The target is a DUF1934 domain-containing protein from Paenibacillus.

Target sequence: MHTGGAVPVRIVLESSQEGAAPSMTRHTGLLYNKPKSIFIRYDEQEQQGGESAAVGTTIRWDGQELKLIRRGAVESEQSFVAGRRTGGIYRSALAEFRLETETTYLTVVTPQEALLPIAMEWHYQLWLSGEHAGQFQIRLTLQEE

Starting minibinder: RPSPLERVLARLILKVFRRRGADRPSMDDVWMLLRDFFYIFGSPGDYRHRFRRFFREVRREFRR

Co-folded model of the target and the binder:
């Protein structure tokens, strides 16, 4: 396909972790449809309430791996592959932690005859510098803006 | 009622600031690390109303 331009999207991110109430955030961003992958880009500067760090988030899905990259005031990299344990990093001005994630569930649902909407869901176990930090469930939905 | 993640993070924060030596963490430093960390790793939720309790727990551990 020849569509390489950016598509504006509305993003709903739902997160839950073991022992905590689910949360939801909304963002606007861009979707890029590439031959072997899709990319989603959005910024966190749009949140209100108190001090927010300027962080850009990129999600890449290539049909097998969901890669989550953050750059800016906080930097991180996580890779999610169903059934696998992968390494990553978290880095801020105050702290750096080695990450390990074990992905227990990963689905990406796309429509048959359109680019959008897209729904992504993944569940993982997290280790921070060798300490088990619990289970996480993430749902991400994209809709045309 | 801290979550398991909050308890692990409190211990890791203490290790980070203790390794940095003489500088004691300010409330702002702890809040920034907490906010940034939970933004990345799960449920950023409304940690503001829980922050006062979490900060007291971190400070209590520093006194030990």
């Amino acid at each position: 396909m020849h569509t390489g331009g950016a598509v504006p999207v509305r993003i709903v991110l739902e997160s839950s972790q073991e022992g905590a109430a689910p949360s939801m955030t909304r963002h606007t961003g861009l979707l890029y449809n590439k031959p072997k992958s899709i990319f989603i880009r959005y910024d966190e500067q749009e949140q209100q309430g108190g001090e927010s760090a300027a962080v850009g988030t990129t999600i890449r899905w290539d049909g097998q791996e969901l890669k989550l990259i953050r750059r800016g005031a906080v930097e991180s990299e996580q890779s999610f592959v169903a059934g696998r344990r992968t390494g990553g990093i978290y880095r801020s001005a105050l702290a750096e932690f080695r990450l390990e994630t074990e992905t227990t569930y990963l689905t990406v649902v796309t429509p048959q005859e359109a680019l959008l909407p897209i729904a992504m869901e993944w569940h993982y176990q997290l280790w921070l510098s060798g300490e088990h930090a619990g289970q996480f469930q993430i749902r991400l939905t994209l809709q045309e803006e | 009622r801290p979550s398991p993640l909050e308890r692990v993070l409190a211990r890791l924060i203490l290790k980070v600031f203790r390794r940095r030596g003489a500088d004691r963490p300010s409330m702002d430093d702890v809040w920034m690390l907490l906010r940034d960390f939970f933004y990345i790793f799960g449920s950023p939720g409304d940690y503001r109303h829980r922050f006062r309790r979490f900060f007291r727990e971190v400070r209590r551990e520093f006194r030990r």

All structures and outcomes here are computed predictions, untested by experiment.

Design 1 is P4R, in helix 1, where the proline only grazes target E18. On the matter of P4R, predicted binding improves. The arginine forms a salt bridge with target E18 and rests against H132 and A133, so its reach and charge probably help. This becomes the incumbent.

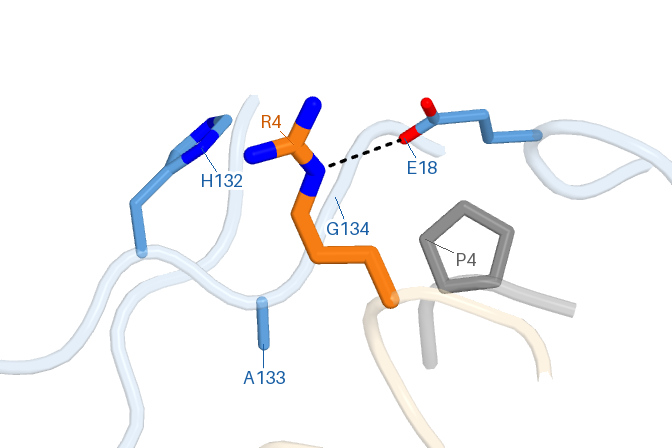
P4R, with the old side chain gray, the new one orange, and target E18, H132, A133 and G134 blue. Dashes in these pictures mark polar contacts in a single prediction; some don't hold up in repeat predictions, and the text doesn't count them.

Design 2 is L33F, in helix 2, where the leucine contacts target L94 and A95. Introduced into this binder, L33F improves modelled binding. The ring keeps both contacts and adds target F97, plausibly filling this hydrophobic patch better. The edit is kept.

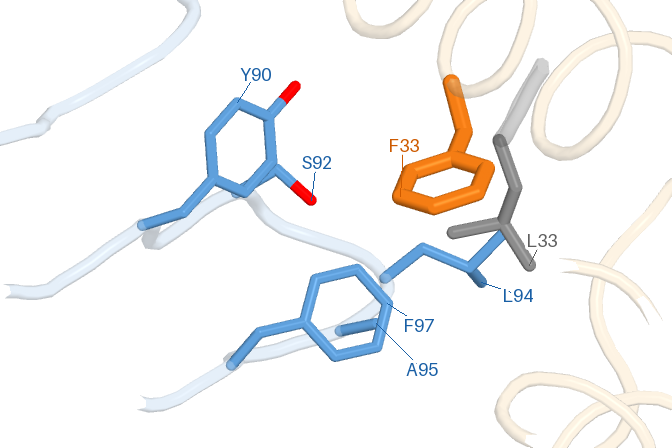
L33F with target L94, A95 and F97.

Design 3 is L5S. This helix 1 leucine lies against target Q17 and shares a backbone hydrogen bond with A133. With L5S in place, the binder is predicted to bind far more loosely. No reliable pose emerges; a small polar serine presumably cannot replace the leucine's packing.

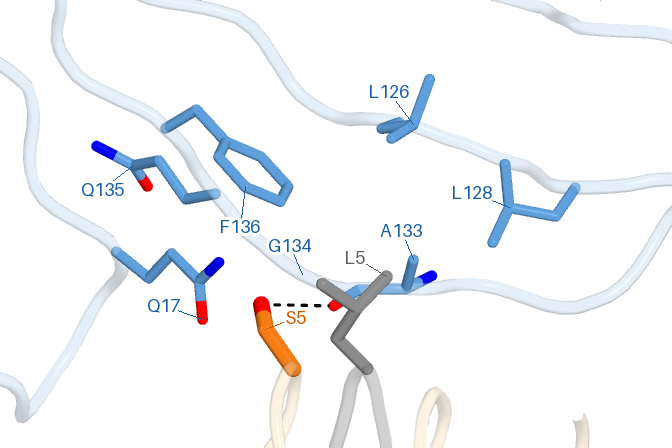
L5S with target Q17, A133 and F136.

Design 4 is L5S+D36S+G45E. Besides that leucine, it changes a helix 2 aspartate touching target V74 and a loop glycine without a steady partner. The short version: likely much worse binding. The binder again cannot be placed with confidence, which L5S alone could explain.

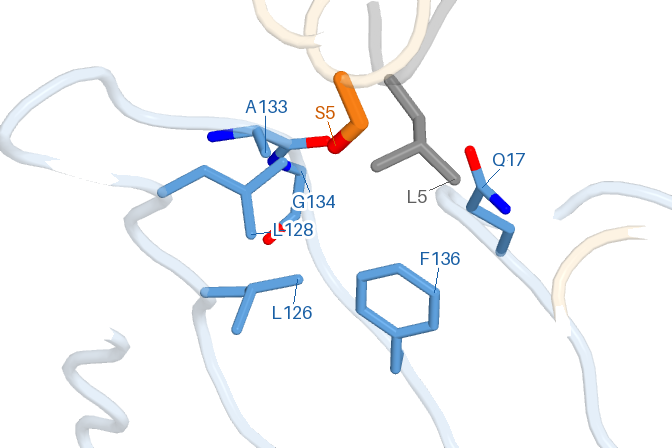
L5S, overlaid on the earlier design's pose, with target Q17, A133 and F136.

Design 5 is S3I+D29E+G45E. The loop serine brushes target Q17, the helix 2 aspartate brushes L94, and the glycine has no stable contact. Against the incumbent, the trio likely wins on binding. The first two contacts stay marginal, the loop glutamate skims target S23 and M24, and binder R50 gains a hydrogen bond to target Q17. These changes single out no cause. All three edits carry forward.

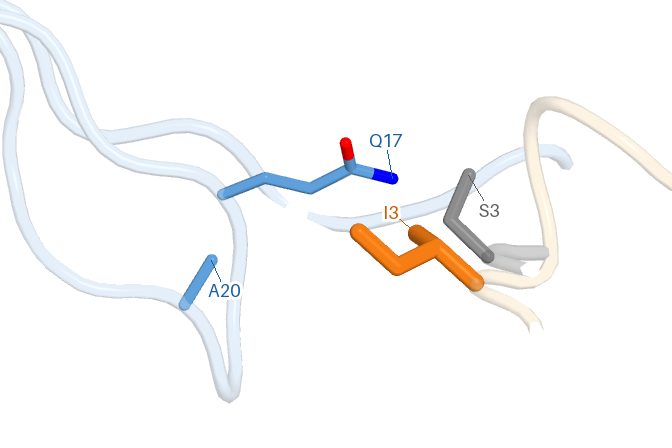
S3I with target Q17 and A20.

Design 6 is E29L+Y39R+I40V, all in helix 2. The glutamate grazes target L94, the tyrosine hydrogen-bonds to E44 and contacts Q45, and the isoleucine meets R70 and V74. Computed against the incumbent, the outcome is positive for binding. In a shifted pose, the leucine settles on target L94, while the arginine makes a salt bridge with E46, hydrogen-bonds to the A53 backbone and touches V55. The valine adds target S76 and Y90, and its backbone hydrogen-bonds to R70. Hydrophobic fit and charge pairing may both contribute. This is the new incumbent.

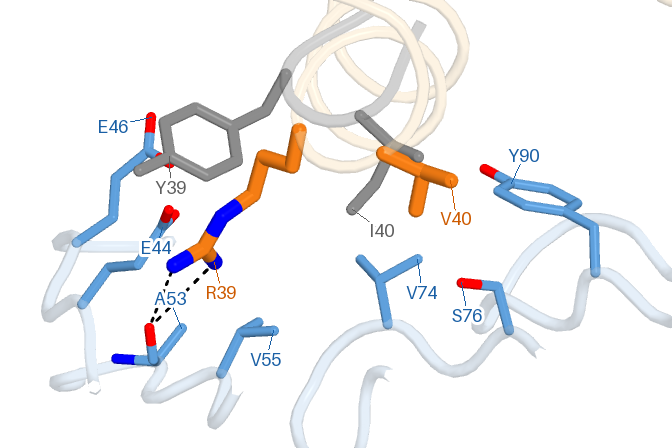
Y39R+I40V with target E46, A53, V55, V74, S76 and Y90.

Design 7 is D28E+W31R+F41L, in helix 2. Only the phenylalanine has steady contacts, nestling among target Y90, L99, L126 and F136, with a backbone hydrogen bond to Q17. As for these edits, predicted binding suffers. Of that cluster, leucine retains only target F136, and its backbone bonds to S15 instead. Lost aromatic packing is a plausible cause, though not isolated.

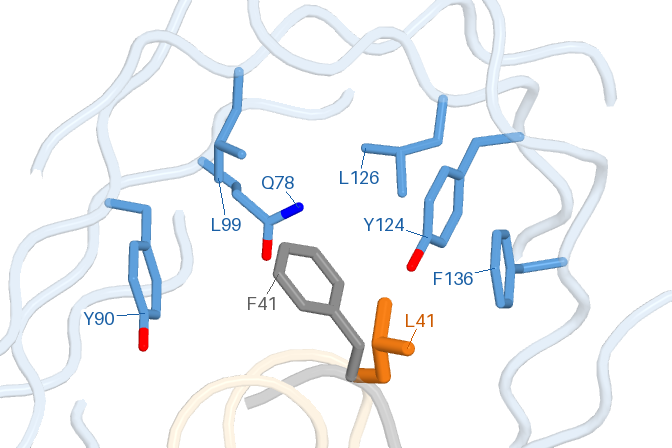
F41L with target Y90, L99, L126 and F136.

Design 8 is G42N, at a loop glycine lightly touching target S15, Q17 and S23. When introduced, G42N impairs modelled binding. The asparagine hydrogen-bonds to target Q17 and, through its backbone, S23, and contacts F136. However, binder F41 and D46 lose their bonds to target Q17, and binder L5 leaves target F136. The added side chain seems to displace its neighbours.

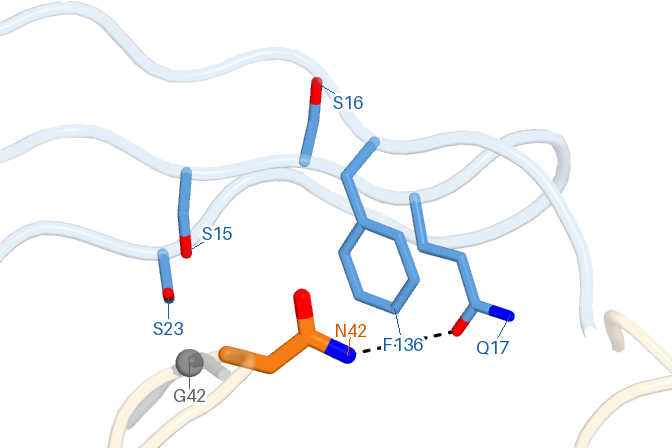
G42N with target Q17, S23 and F136.

Design 9 is E6Q, at a helix 1 position without lasting target contact. Once E6Q is made, the expected grip on the target loosens. Glutamine finds no partner either, and some packing elsewhere disappears, including binder V8 on target A133. Local contacts do not explain this.

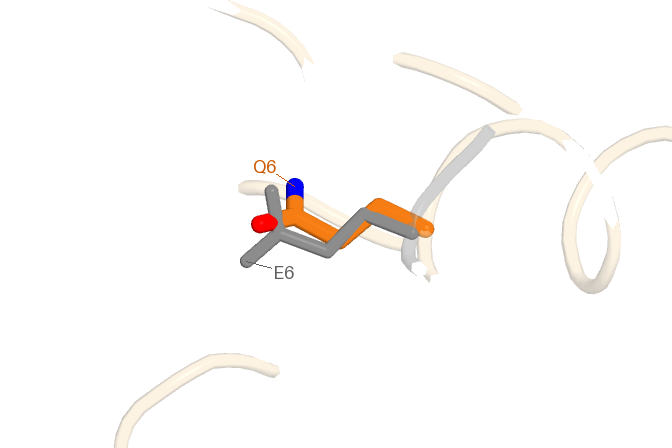
E6Q, with no target residue near enough to draw.

Design 10 is W31R alone, at the helix 2 tryptophan that has no steady target partner. In short: likely worse binding. Arginine also stays unengaged, so any effect is presumably indirect. This edit may therefore account for some of the loss in design 7.

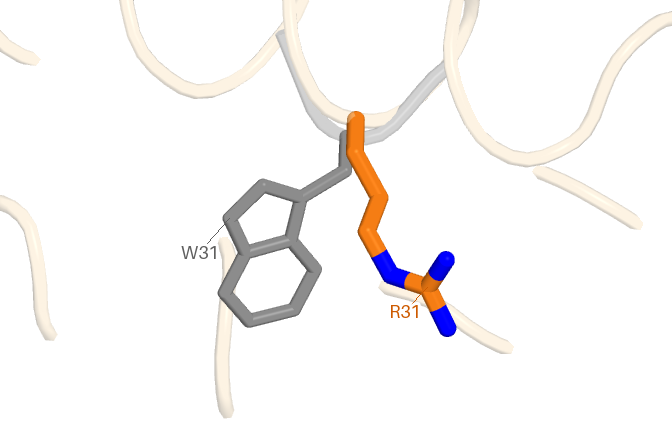
W31R, with no target residue within drawing range.

Design 11 is F17Y, at a helix 1 phenylalanine making no persistent target contact. Against the incumbent, F17Y likely loses heavily on binding. Tyrosine makes none either, but binder I3 loses target G19, and binder L5 loses target Q17 and F136. The added hydroxyl might disturb the binder's own packing.

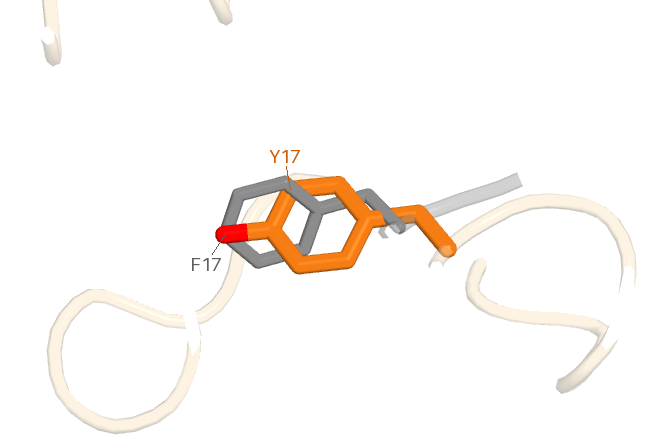
F17Y, with no target residue close enough to show.

Design 12 is D36S, where the aspartate sits against target V74 and S92. Computed against the incumbent, D36S is negative for binding. Serine only skims target V74 and Y90, suggesting that it is too short to maintain the packing.

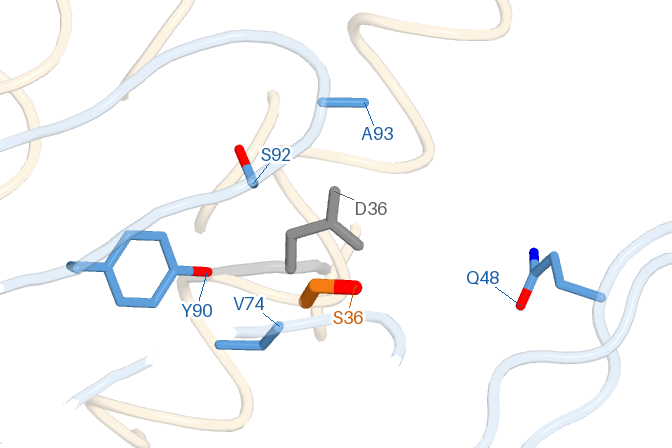
D36S with target V74, Y90 and S92.

Design 13 is D36S+V40I+S43N. Alongside that aspartate, it changes the valine on target R70, V74, S76 and Y90, and a loop serine hydrogen-bonded to S23. On the matter of this combination, predicted binding suffers greatly. The pose shifts: the new serine hydrogen-bonds to target E46 and Q48, the isoleucine keeps only Y90, and the asparagine makes a backbone bond with S23. New polar contacts apparently fail to offset lost packing, though no single edit can take the blame.

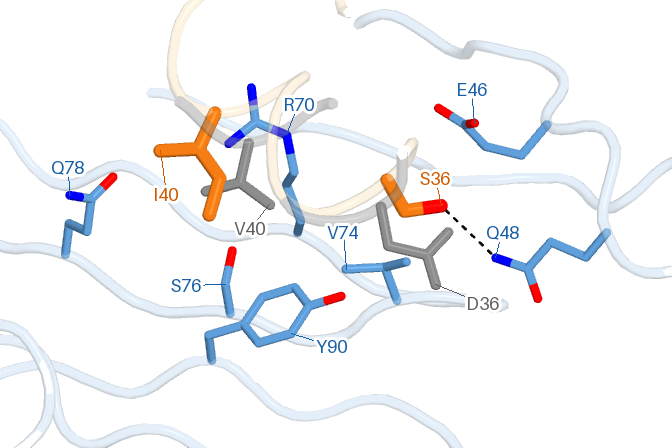
D36S+V40I with target E46, Q48, R70, V74 and Y90.

Design 14 is M32A+G42N+S43N. The helix 2 methionine covers target L94, the glycine brushes S15, Q17 and S23, and the serine bonds to S23. Introduced together, these edits impair computed binding. Alanine hardly reaches target L94. Binder N42 engages target L13, S23 and R70, while binder N43 makes only glancing contacts. Binder F41 again loses its bond to target Q17, so loop crowding may contribute.

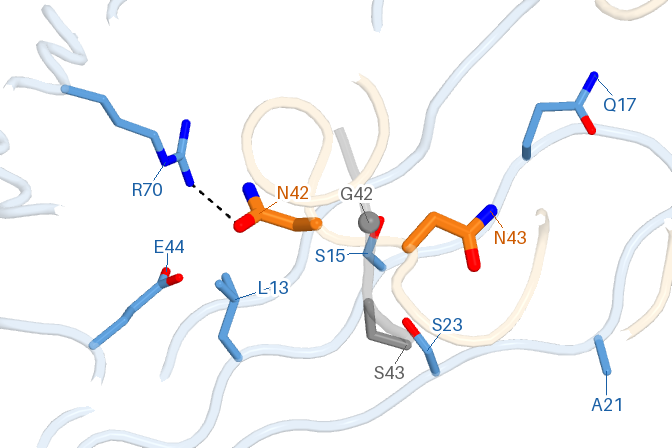
G42N+S43N with target L13, Q17, S23 and R70.

Design 15 is R4M+R11F+F41I. In helix 1, the first arginine rests on target H132 and A133 and the second pairs with E131; the phenylalanine occupies the hydrophobic cluster. With these edits, the binder is expected to bind much more loosely. Methionine preserves the packing, but the salt bridge disappears and isoleucine scarcely reaches the cluster. Either loss could matter.

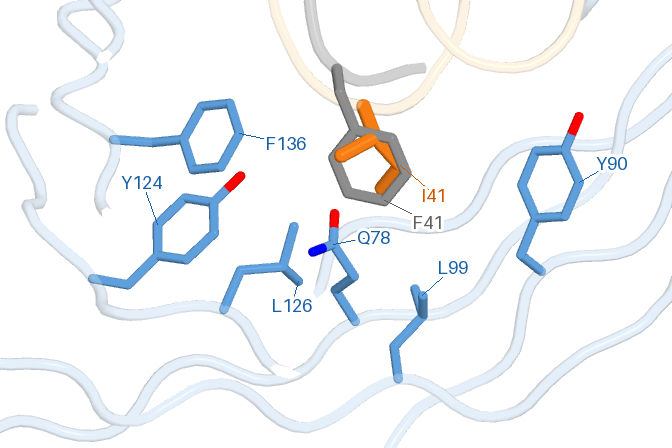
F41I with target Y90, L99, L126 and F136.

Design 16 is F38L, at a helix 2 ring that just brushes target Q17. The short version for F38L: likely far worse binding. Leucine has no steady target contact, and binder I3, L5 and R35 lose packing on target G19, F136 and E46, respectively. The ring may brace the binder internally, since its own contact hardly explains the drop.

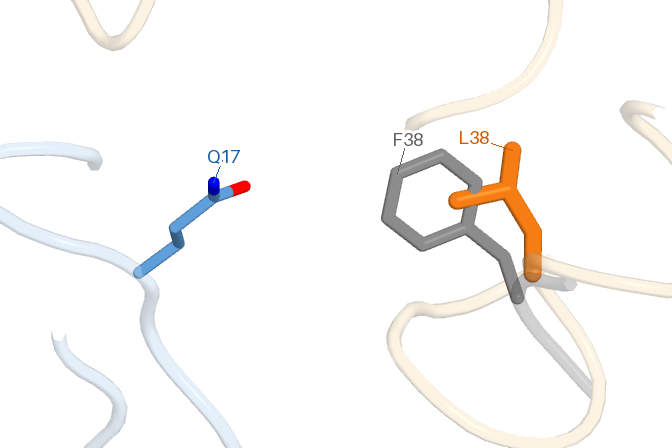
F38L with target Q17.

Design 17 is L5F, where the leucine now touches target Q17 and F136. Against the incumbent, L5F likely loses on binding. The ring keeps both and adds target A133, but binder R4 comes off target H132 and A133. Taken with L5S, this suggests a site suited to a medium-sized hydrophobic side chain.

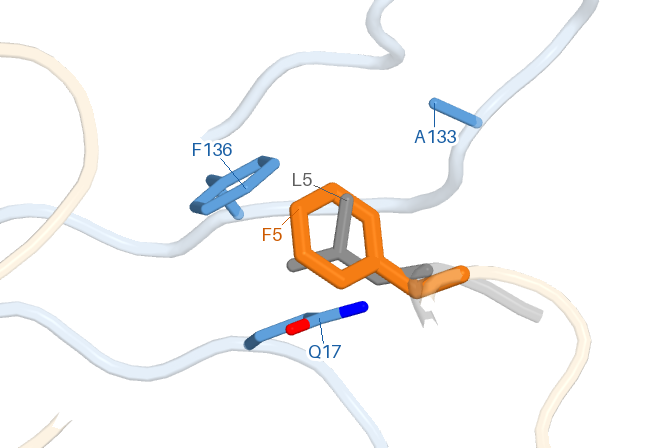
L5F with target Q17, A133 and F136.

The best overall is design 6, carrying S3I+P4R+D29L+L33F+Y39R+I40V+G45E. It has a confidently modelled interface and is predicted to bind far better than the start.

Final sequence: RPIRLERVLARLILKVFRRRGADRPSMDLVWMFLRDFFRVFGSPEDYRHRFRRFFREVRREFRR

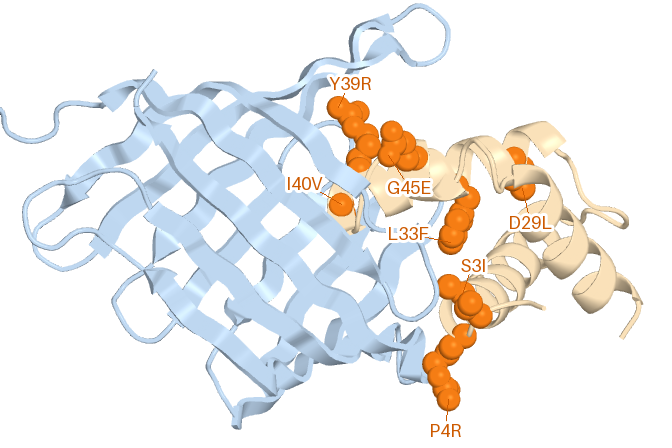
The final complex, target pale blue and binder pale orange, with side chains that differ from the start as orange spheres.

The predictions favor a hydrophobic centre with charged edges. Aromatic rings suit binder position 41, among target Y90, L99, L126 and F136, and position 33, against target F97. Leucine suits position 5, and aspartate outperforms serine at 36. Nonpolar side chains at binder 29 and 32 cover target L94, leucine at 12 meets F97 and L128, and valine at 40 meets V74 and Y90. Arginine beats proline at binder position 4, and arginines at 11 and 39 pair with target E131 and E46. The preferences at 11, 29, 32, 39, 40 and 41 rest on combined edits, and position 12 is never varied.

The predictions disfavor shrinking or enlarging binder L5, putting asparagine in place of G42, and trading packing for extra hydrogen bonds. They also favor retaining binder E6, F17, W31 and F38, where the substitutions tried cost predicted binding despite little or no target contact.